Side-chain edits in a minibinder for a DUF4468 protein

A tryptophan on a helix, with leucines and two loop phenylalanines nearby, marks the site we are looking at. It belongs to our target, a DUF4468 domain-containing protein from Labilibaculum, and facing it is a helical binder of 94 residues. Every structure and binding outcome I describe is computed, not measured.

Here is the target: MRRIFALLLFFAISSYLIAQQNEKINVIIDDDTNISLVTEYQQKITNGQQFEEWITSLPNKVTGKIEYINSNTGDFRYIGCVPIYFSEKTSVFQTRMHFTLLIQTTENKIILTIKNIFYQSYPEYGKQGTPAIISYPKDWYSKTKLRKKSNALPWLNQMVKENTISTAKELLTSGYEFFN

Here is the starting binder: MKEKLLKFLEKLKEEHLKALKENGLDDEAEIEFAKEVFEEFKEFVKNNELTREDYKFIYIDLANVFDAKKMREVLEEQDPELKEHFDEVMASSQ

Folding the sequences together gives this model.
């Protein structure tokens, strides 16, 4: 009885702490539908090696490169790309979400920012080829696009918005978990 | 332009389903989802007066739902006038 209660309390506390971290992520969508996600948290150790280790730990579906490491100012930048799927049942229907991940380190805090989100059409019938179609958040989920009757696939546009936000939140949460 | 777009959608569907089969990606879910999506596009085009913005959104959605390279190939092969329209619409700023 006591062991079962302690296990249930441990799981409840862990779930509460994870939910609190997700609520601390500030999602900003401006009037032009430019989206950014920002969070901060206590950080005990930060340097370029830790940044590289975190980036290496990201799931294989996340691709990209470290743009710069500046341990003197505590500024790090990663340019990344990750798939956004349109259906749970299919793998062909997707787009590639490009993003910039910034880390800014102050005395004892890390500020994580995802910004500069754009989408690259998926060339994956098997091969990369000619340049893909580039599109932006406003092309998918501006207020005008989501509300107009002249939208052929409103469910798709909403799904791209929701999956963009959830994917970006997962990336920021992975940083919180890695550095804490 | 509407009629050209409808013919293009039908041809793009045919090419997409063929590409799924050629790549071993033709399970029931992939085929059914593709057919449903193409039907939604066709019904939207049939039942609406399309603005320039509507064409832009349709082209973006098509390029992201289906292979953009294949889409361009079908455009160029099937309808040079529609291809020119695509290029003009996609080049315009928002």
């Amino acid at each position: 009885m006591r062991r079962i209660f302690a296990l249930l309390l441990f799981f409840a506390i862990s779930s509460y702490l994870i939910a609190q971290q997700n609520e601390k992520i500030n999602v900003i969508i401006d009037d032009d539908t430019n989206i950014s996600l920002v969070t901060e948290y206590q950080q005990k150790i930060t340097n370029g090696q830790q940044f590289e280790e975190w980036i290496t730990s990201l799931p294989n579906k996340v691709t990209g490169k470290i743009e710069y490491i500046n341990s003197n100012t505590g500024d790090f930048r990663y340019i990344g790309c990750v798939p956004i799927y349109f259906s749970e049942k299919t793998s062909v229907f997707q787009t590639r979400m490009h993003f910039t991940l910034l880390i800014q380190t102050t005395e004892n805090k890390i500020i994580l920012t995802i910004k500069n989100i754009f989408y690259q059409s998926y060339p994956e019938y098997g091969k990369q080829g000619t340049p893909a179609i580039i599109s932006y958040p406003k092309d998918w989920y501006s207020k005008t696009k989501l509300r107009k009757k002249s939208n052929a696939l409103p469910w798709l546009n909403q799904m791209v918005k929701e999956n963009t936000i959830s994917t970006a939140k997962e990336l920021l949460t992975s940083g919180y978990e890695f550095f804490n | 332009m509407k009629e050209k777009l409808l013919k293009f959608l039908e041809k793009l569907k045919e090419e997409h389903l063929k590409a799924l089969k050629e790549n071993g990606l033709d399970d029931e879910a992939e085929i059914e989802f593709a057919k449903e999506v193409f039907e939604e596009f066709k019904e939207f085009v049939k039942n609406n007066e399309l603005t320039r913005e509507d064409y832009k959104f349709i082209y973006i959605d098509l390029a992201n739902v289906f292979d953009a390279k294949k889409m361009r190939e079908v455009l160029e092969e099937q309808d040079p006038e529609l291809k020119e329209h695509f290029d003009e619409v996609m080049a315009s700023s928002q």

That tryptophan is target Trp155. All edits are in the binder, and each mutant is built on and compared with the best design so far, which I call the reference.

We begin with p.Ala19Phe/p.Asp61Thr, which is predicted to strengthen binding. In helix 1, Ala19 rests on target Tyr125, while the phenylalanine finds no steady partner. In helix 3, position 61 trades a salt bridge to target Lys145 for a light touch on target Trp140 and Leu156. Those changes hardly explain a gain, though new packing of binder Glu36 and Glu40 against target Trp155 may help. Both edits enter the reference.

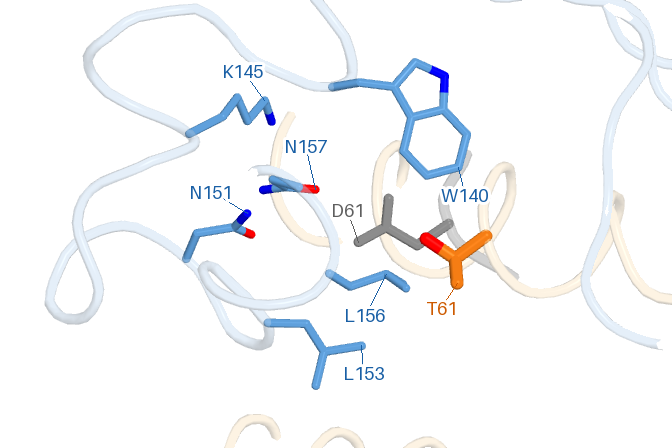
Here is p.Asp61Thr, with the old side chain gray, the new one orange, and target residues including Trp140, Lys145 and Leu156 blue. These views use one predicted model apiece and draw its polar contacts as dashes; the text counts only contacts that most of the models share.

Placed in that reference, p.Val37Tyr/p.Phe44Tyr/p.Ala68Arg shifts predicted binding far for the worse. In helix 2, Val37 lies against target Phe93 and Trp155, and Phe44 against target Asn151 and Ala152. Ala68, in helix 4, has no regular partner. The mutant cannot be placed reliably, so crowding by the larger tyrosines is only a suspicion.

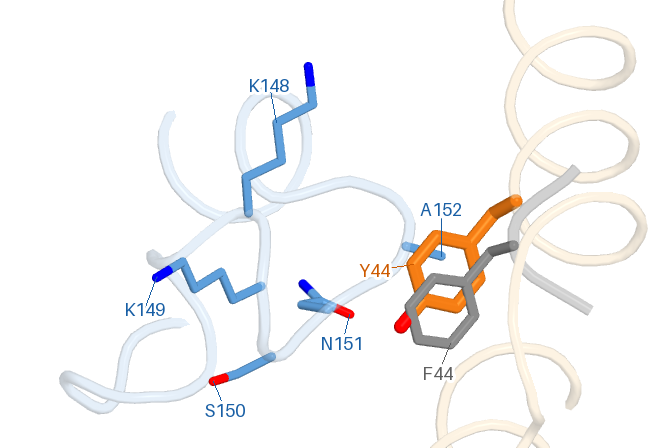
The edit p.Phe44Tyr appears beside target Ser150, Asn151 and Ala152.

The prediction for p.Leu20Ile/p.Phe66Thr/p.Ser93Leu puts it far below the reference. Leu20 in helix 1 meets target Val92, Ser93 in helix 5 grazes target Ile134 and Tyr136, and Phe66 in helix 3 has no lasting target contact. No dependable complex emerges, and such sparse contacts leave the large drop unexplained.

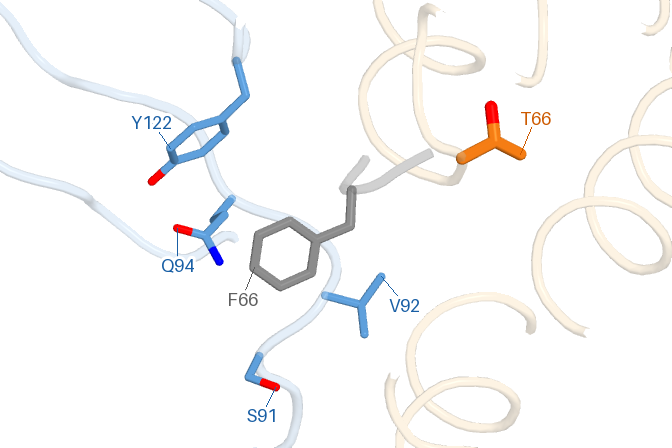
Laid onto the reference pose, p.Phe66Thr is shown with target Val92, Gln94 and Tyr122.

Once p.His16Asn/p.Val37Tyr is made, the binder is expected to grip more loosely. Position 16, in helix 1, only brushes the target either way. Position 37 leaves target Phe93 and Trp155 for target Leu153, and binder Glu36 also loses its contact with that tryptophan. I infer that compact valine fits beside these rings better than tyrosine, though the two edits are not separated.

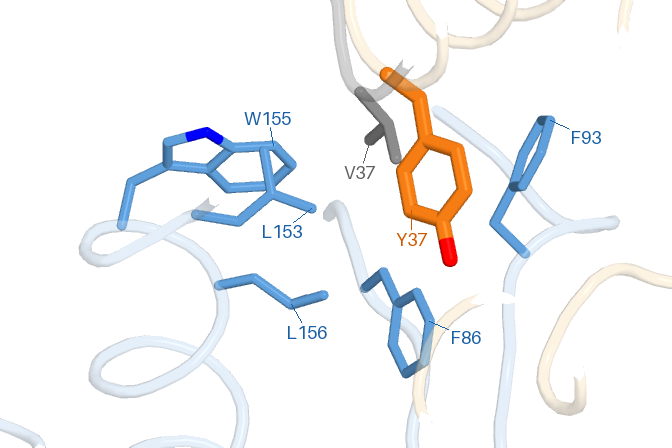
We see p.Val37Tyr among target Phe93, Leu153 and Trp155.

The p.Glu30Tyr/p.Arg72Trp mutant is predicted to bind far less avidly. Glu30, in helix 2, touches target Thr90 and Val92 and hydrogen bonds to target Ser91, including its backbone. Arg72, in helix 4, lies along target Tyr125 and Ile133. Rigid rings may be poor substitutes for these flexible polar chains, but there is no trustworthy arrangement to inspect.

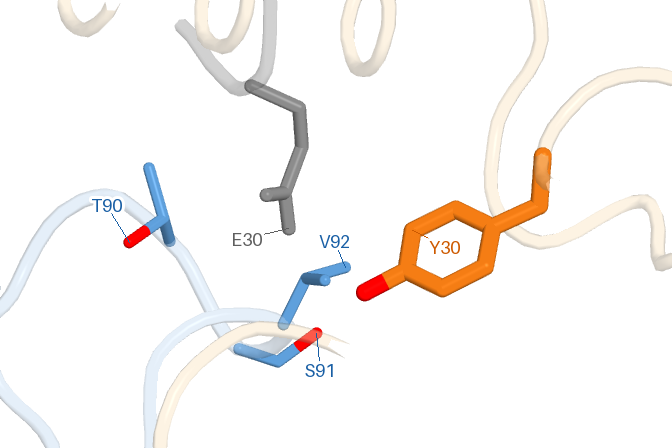
An overlay on the reference pose shows p.Glu30Tyr by target Thr90, Ser91 and Val92.

I expect p.Phe33Ile/p.Ala63Thr/p.Ser93Gly to weaken binding greatly. Phe33, in helix 2, spans target Ser87, Thr90, Phe93 and Trp155, whereas isoleucine keeps only the serine and phenylalanine. Position 63, in helix 3, still meets target Ile133, and binder Gly93 gives up the serine's faint contacts. Binder Glu30 also loses its bond to the target backbone. A broad ring at 33 plausibly bridges the target's loop and helix as isoleucine cannot.

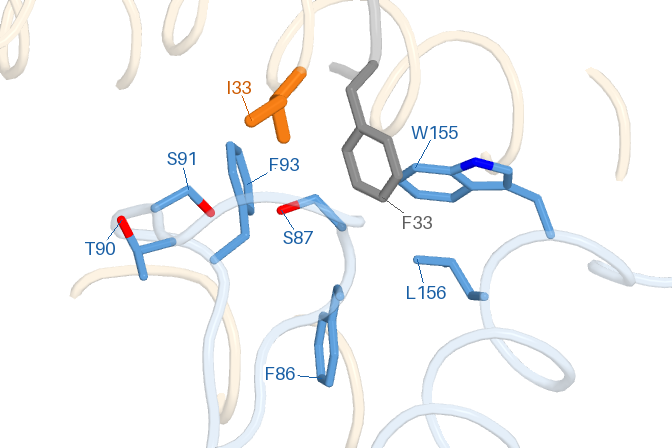
Around p.Phe33Ile are target Ser87, Thr90, Phe93 and Trp155.

Introducing p.Leu20Phe/p.Phe57Ser/p.Gln94Leu moves computed binding sharply downward. Phe57, in helix 3, contacts target Trp140, Asn151, Leu153 and Asn157, a surface serine is probably too small to cover. The other edits enlarge the neighbour of target Val92 and alter the binder's last residue, which skims target Ala132 and Ile134. With the mutant's position uncertain, I cannot divide the blame.

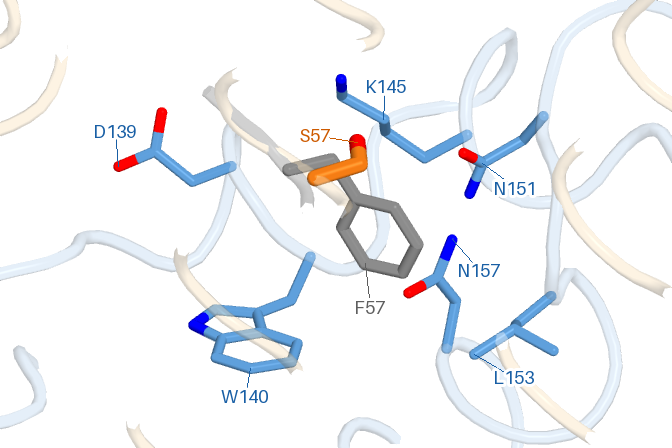
Superposed on the reference, p.Phe57Ser appears with target Trp140, Asn151, Leu153 and Asn157.

Modelling places p.Glu30Ile/p.Phe33Lys/p.Phe57Ala far beneath the reference. Isoleucine cannot supply the side-chain hydrogen bonds to target Ser91, lysine brings charge where a ring met target Phe93 and Trp155, and alanine removes the ring beside target Trp140. Any of these could explain why no convincing complex forms.

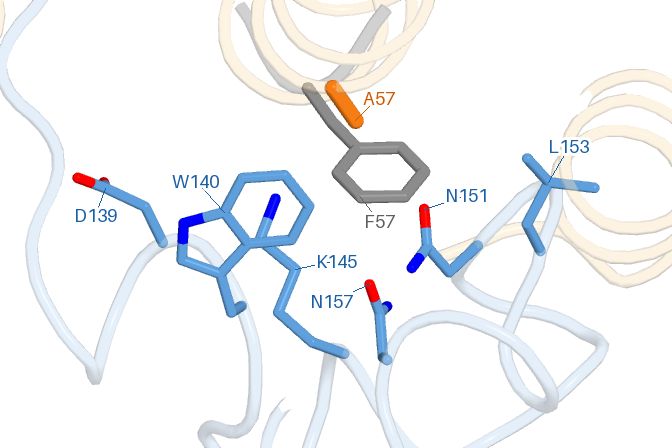
Target Trp140, Lys145 and Leu153 frame p.Phe57Ala, set in the reference pose.

With p.Leu20Glu/p.Phe66Ile, the predicted grip is much looser. Glutamate puts a charge where leucine met the nonpolar target Val92, and the binding geometry is unresolved. Binder Phe66 has no steady partner in the reference, so if its ring matters, it may be by supporting the binder's own fold.

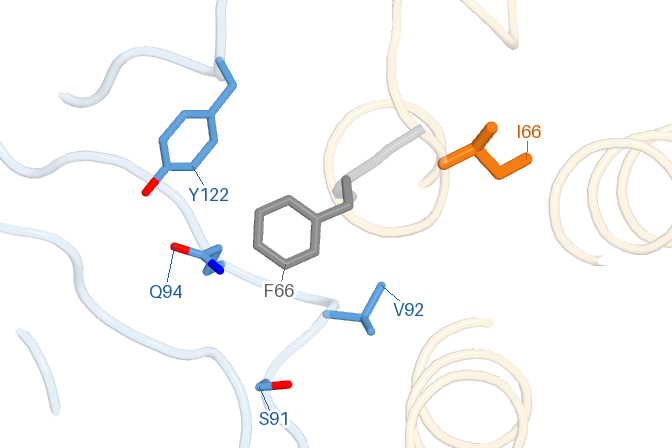
Mapped onto the reference pose, p.Phe66Ile is drawn with target Ser91, Val92 and Tyr122.

The p.Glu40Trp/p.Phe41Gly mutant is expected to bind much less avidly. Both positions are in helix 2. The new tryptophan spreads over target Ala152, Leu153, Pro154 and Trp155, but lacks glutamate's hydrogen bond to that last residue. Glycine abandons phenylalanine's packing against target Ala152 and Leu153, and generally destabilizes helices. Wider contact at one position apparently fails to repay these losses.

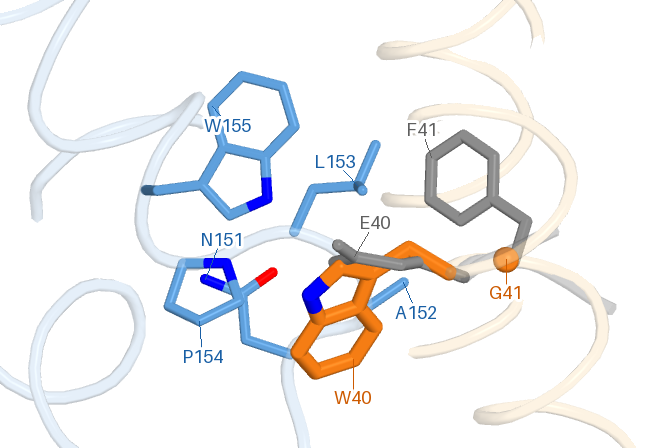
The pair p.Glu40Trp/p.Phe41Gly faces target Ala152, Leu153, Pro154 and Trp155.

The prediction is that p.Glu30Ile/p.Asn64Phe weakens binding severely. Asn64, in helix 3, nestles among target Phe86, Thr95 and Ser121 and hydrogen bonds to the threonine. Both replacements remove hydrogen-bonding groups, and phenylalanine adds bulk. That is a plausible cause, although the mutant has no reliable placement to confirm it.

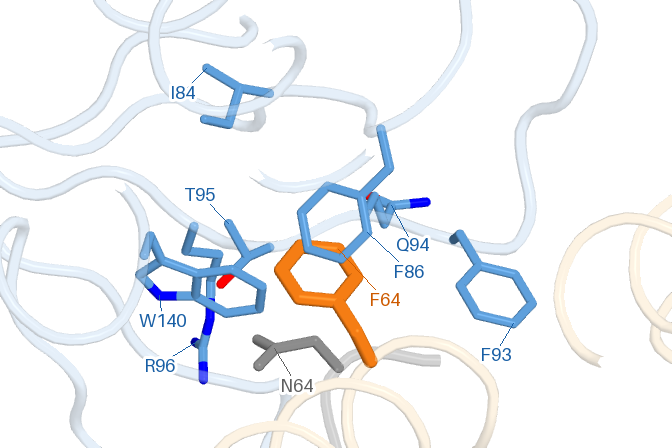
In the reference pose, p.Asn64Phe is overlaid near target Phe86, Thr95 and Trp140.

Put into the reference, p.Glu30Thr/p.Phe57Asp shifts predicted binding favorably. Binder Thr30 hydrogen bonds to target Thr90 while touching target Val92 and Phe93. It is branched like the isoleucine tried earlier, but smaller and with a hydroxyl. Binder Asp57 exchanges the ring's packing for a salt bridge to target Lys145, something neither serine nor alanine could offer. Either edit may drive the gain, and we carry both forward.

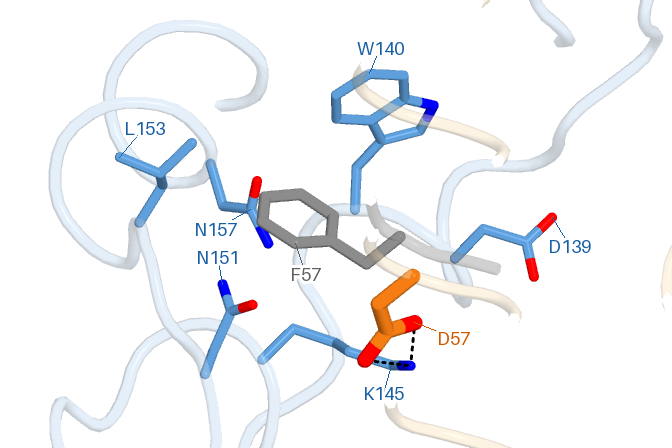
This view shows p.Phe57Asp with target Trp140, Lys145 and Asn151.

The calculation ranks p.Phe41Leu/p.Val65Met/p.Asp67Gly above this new reference. Binder Leu41 keeps the contact with target Leu153 that glycine lost. In helix 3, Met65 retains valine's partners, target Phe86 and Phe93, and also reaches target Leu156. In the following loop, Gly67 surrenders packing and a backbone hydrogen bond with target Tyr125 and only grazes target Glu124. Meanwhile binder Asp57 gains a hydrogen bond to target Asn151. Methionine's longer reach may fill the nonpolar patch better, but the credit belongs to the set, which becomes the reference.

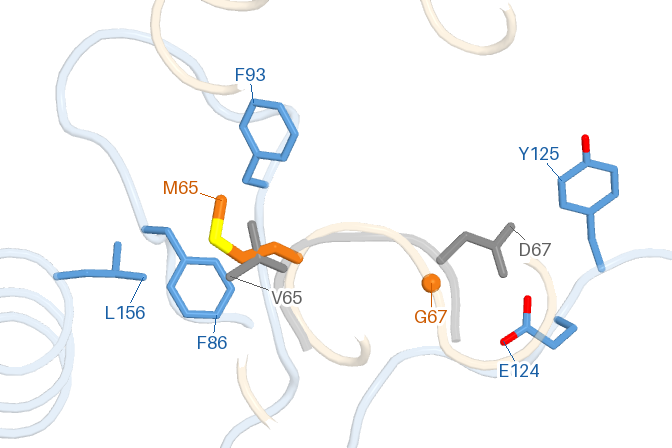
The edits p.Val65Met/p.Asp67Gly appear with target Phe86, Phe93, Glu124, Tyr125 and Leu156.

After p.Asp57Asn/p.Ile60Glu/p.Arg72Lys, the binder is predicted to hold on less tightly. Binder Asn57 hydrogen bonds to target Lys145 but cannot form the salt bridge. Ile60, in helix 3, sits against target Ser135, Asp139 and Trp140, while glutamate makes no stable contact, perhaps repelled by the aspartate. Binder Lys72 keeps arginine's charge yet loses its hydrogen bond to the backbone of target Pro131. The salt bridge from binder Lys56 to target Asp139 disappears too.

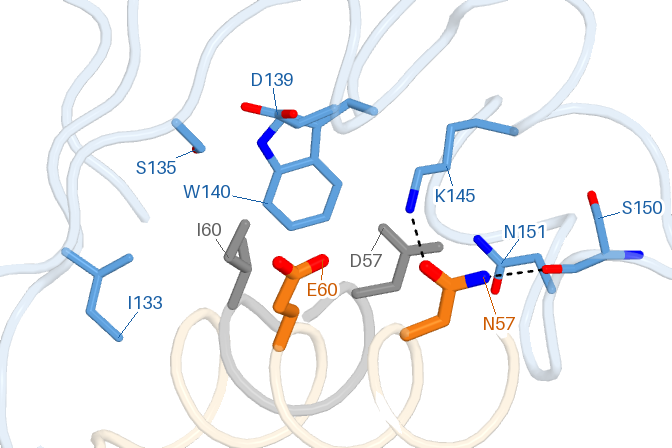
Beside p.Asp57Asn/p.Ile60Glu are target Ser135, Asp139, Trp140 and Lys145.

The p.Val37Leu/p.Lys70Ala/p.Arg72Asp mutant binds far less avidly in the prediction. Leucine might crowd target Trp155 where valine fits, and aspartate cannot donate arginine's hydrogen bond to target Pro131. Lys70, in helix 4, has no consistent target contact to lose. The mutant's complex is too uncertain to check these ideas.

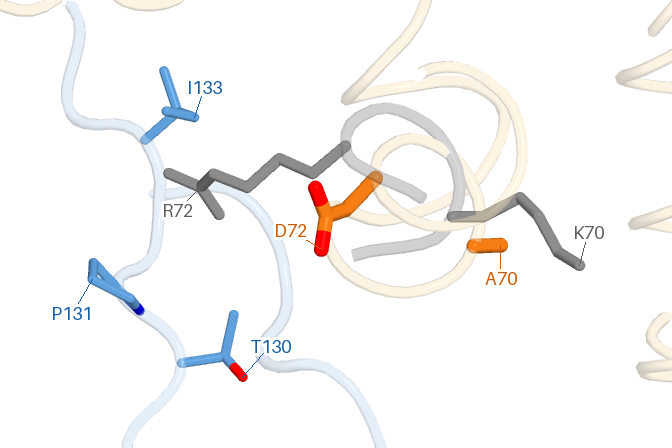
Laid over the reference pose, p.Lys70Ala/p.Arg72Asp is shown with target Thr130, Pro131 and Ile133.

I expect p.Ala34Ser/p.Asp57Val/p.Ala63Ile to weaken binding by a wide margin. In helix 2, serine adds polarity where alanine brushes target Phe93. Valine cannot make aspartate's polar links to target Lys145 and Asn151, and isoleucine adds bulk against target Ile133. I suspect the lost charge matters, but no clear binding mode emerges, and the reference stands.

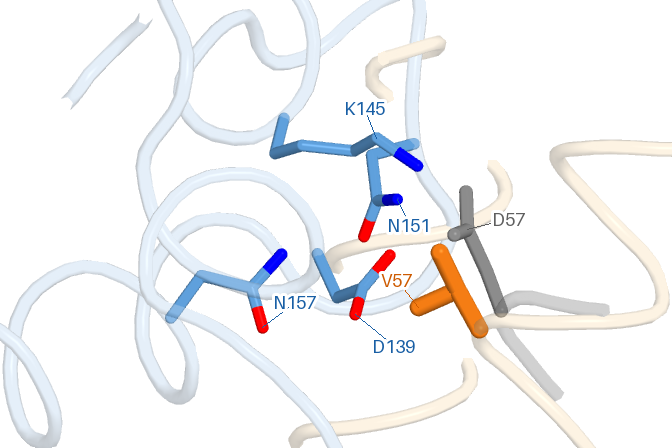
Aligned to the reference pose, p.Asp57Val is drawn with target Asp139, Lys145 and Asn151.

The best design overall therefore carries p.Ala19Phe/p.Glu30Thr/p.Phe41Leu/p.Phe57Asp/p.Asp61Thr/p.Val65Met/p.Asp67Gly. It is predicted to bind far better than the start, with a confidently modelled interface in which binder Phe19 now rests on target Tyr125.

Here is its sequence: MKEKLLKFLEKLKEEHLKFLKENGLDDEATIEFAKEVFEELKEFVKNNELTREDYKDIYITLANMFGAKKMREVLEEQDPELKEHFDEVMASSQ

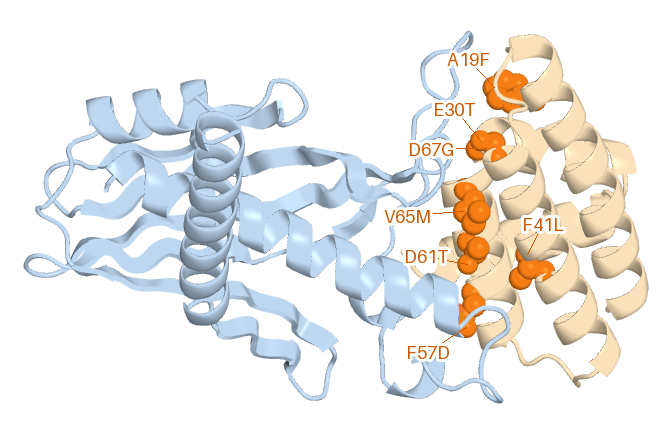
The whole complex shows the target in pale blue and the binder in pale orange, with side chains changed from the start as orange spheres.

So what does this target want? The predictions favor a nonpolar centre supplied by binder helices 2 and 3. A broad ring at 33, compact valine at 37, leucine at 41 and flexible methionine at 65 together cover target Phe86, Phe93, Leu153, Trp155 and Leu156. Alongside, isoleucine at 60 meets target Trp140 and a small alanine at 63 meets target Ile133.

Around that centre, they favor well-matched polar groups on the binder: Thr30 for target Thr90, Glu40 for target Trp155, Asp57 for target Lys145 and Asn151, Asn64 for target Thr95, and Arg72 for the backbone of target Pro131. They disfavor mutants with extra bulk at binder positions 37, 63 or 64, glycine at 41, charge at 20, 33 or 60, or those polar links removed. Since the edits always come in groups, treat each single-position preference as an inference.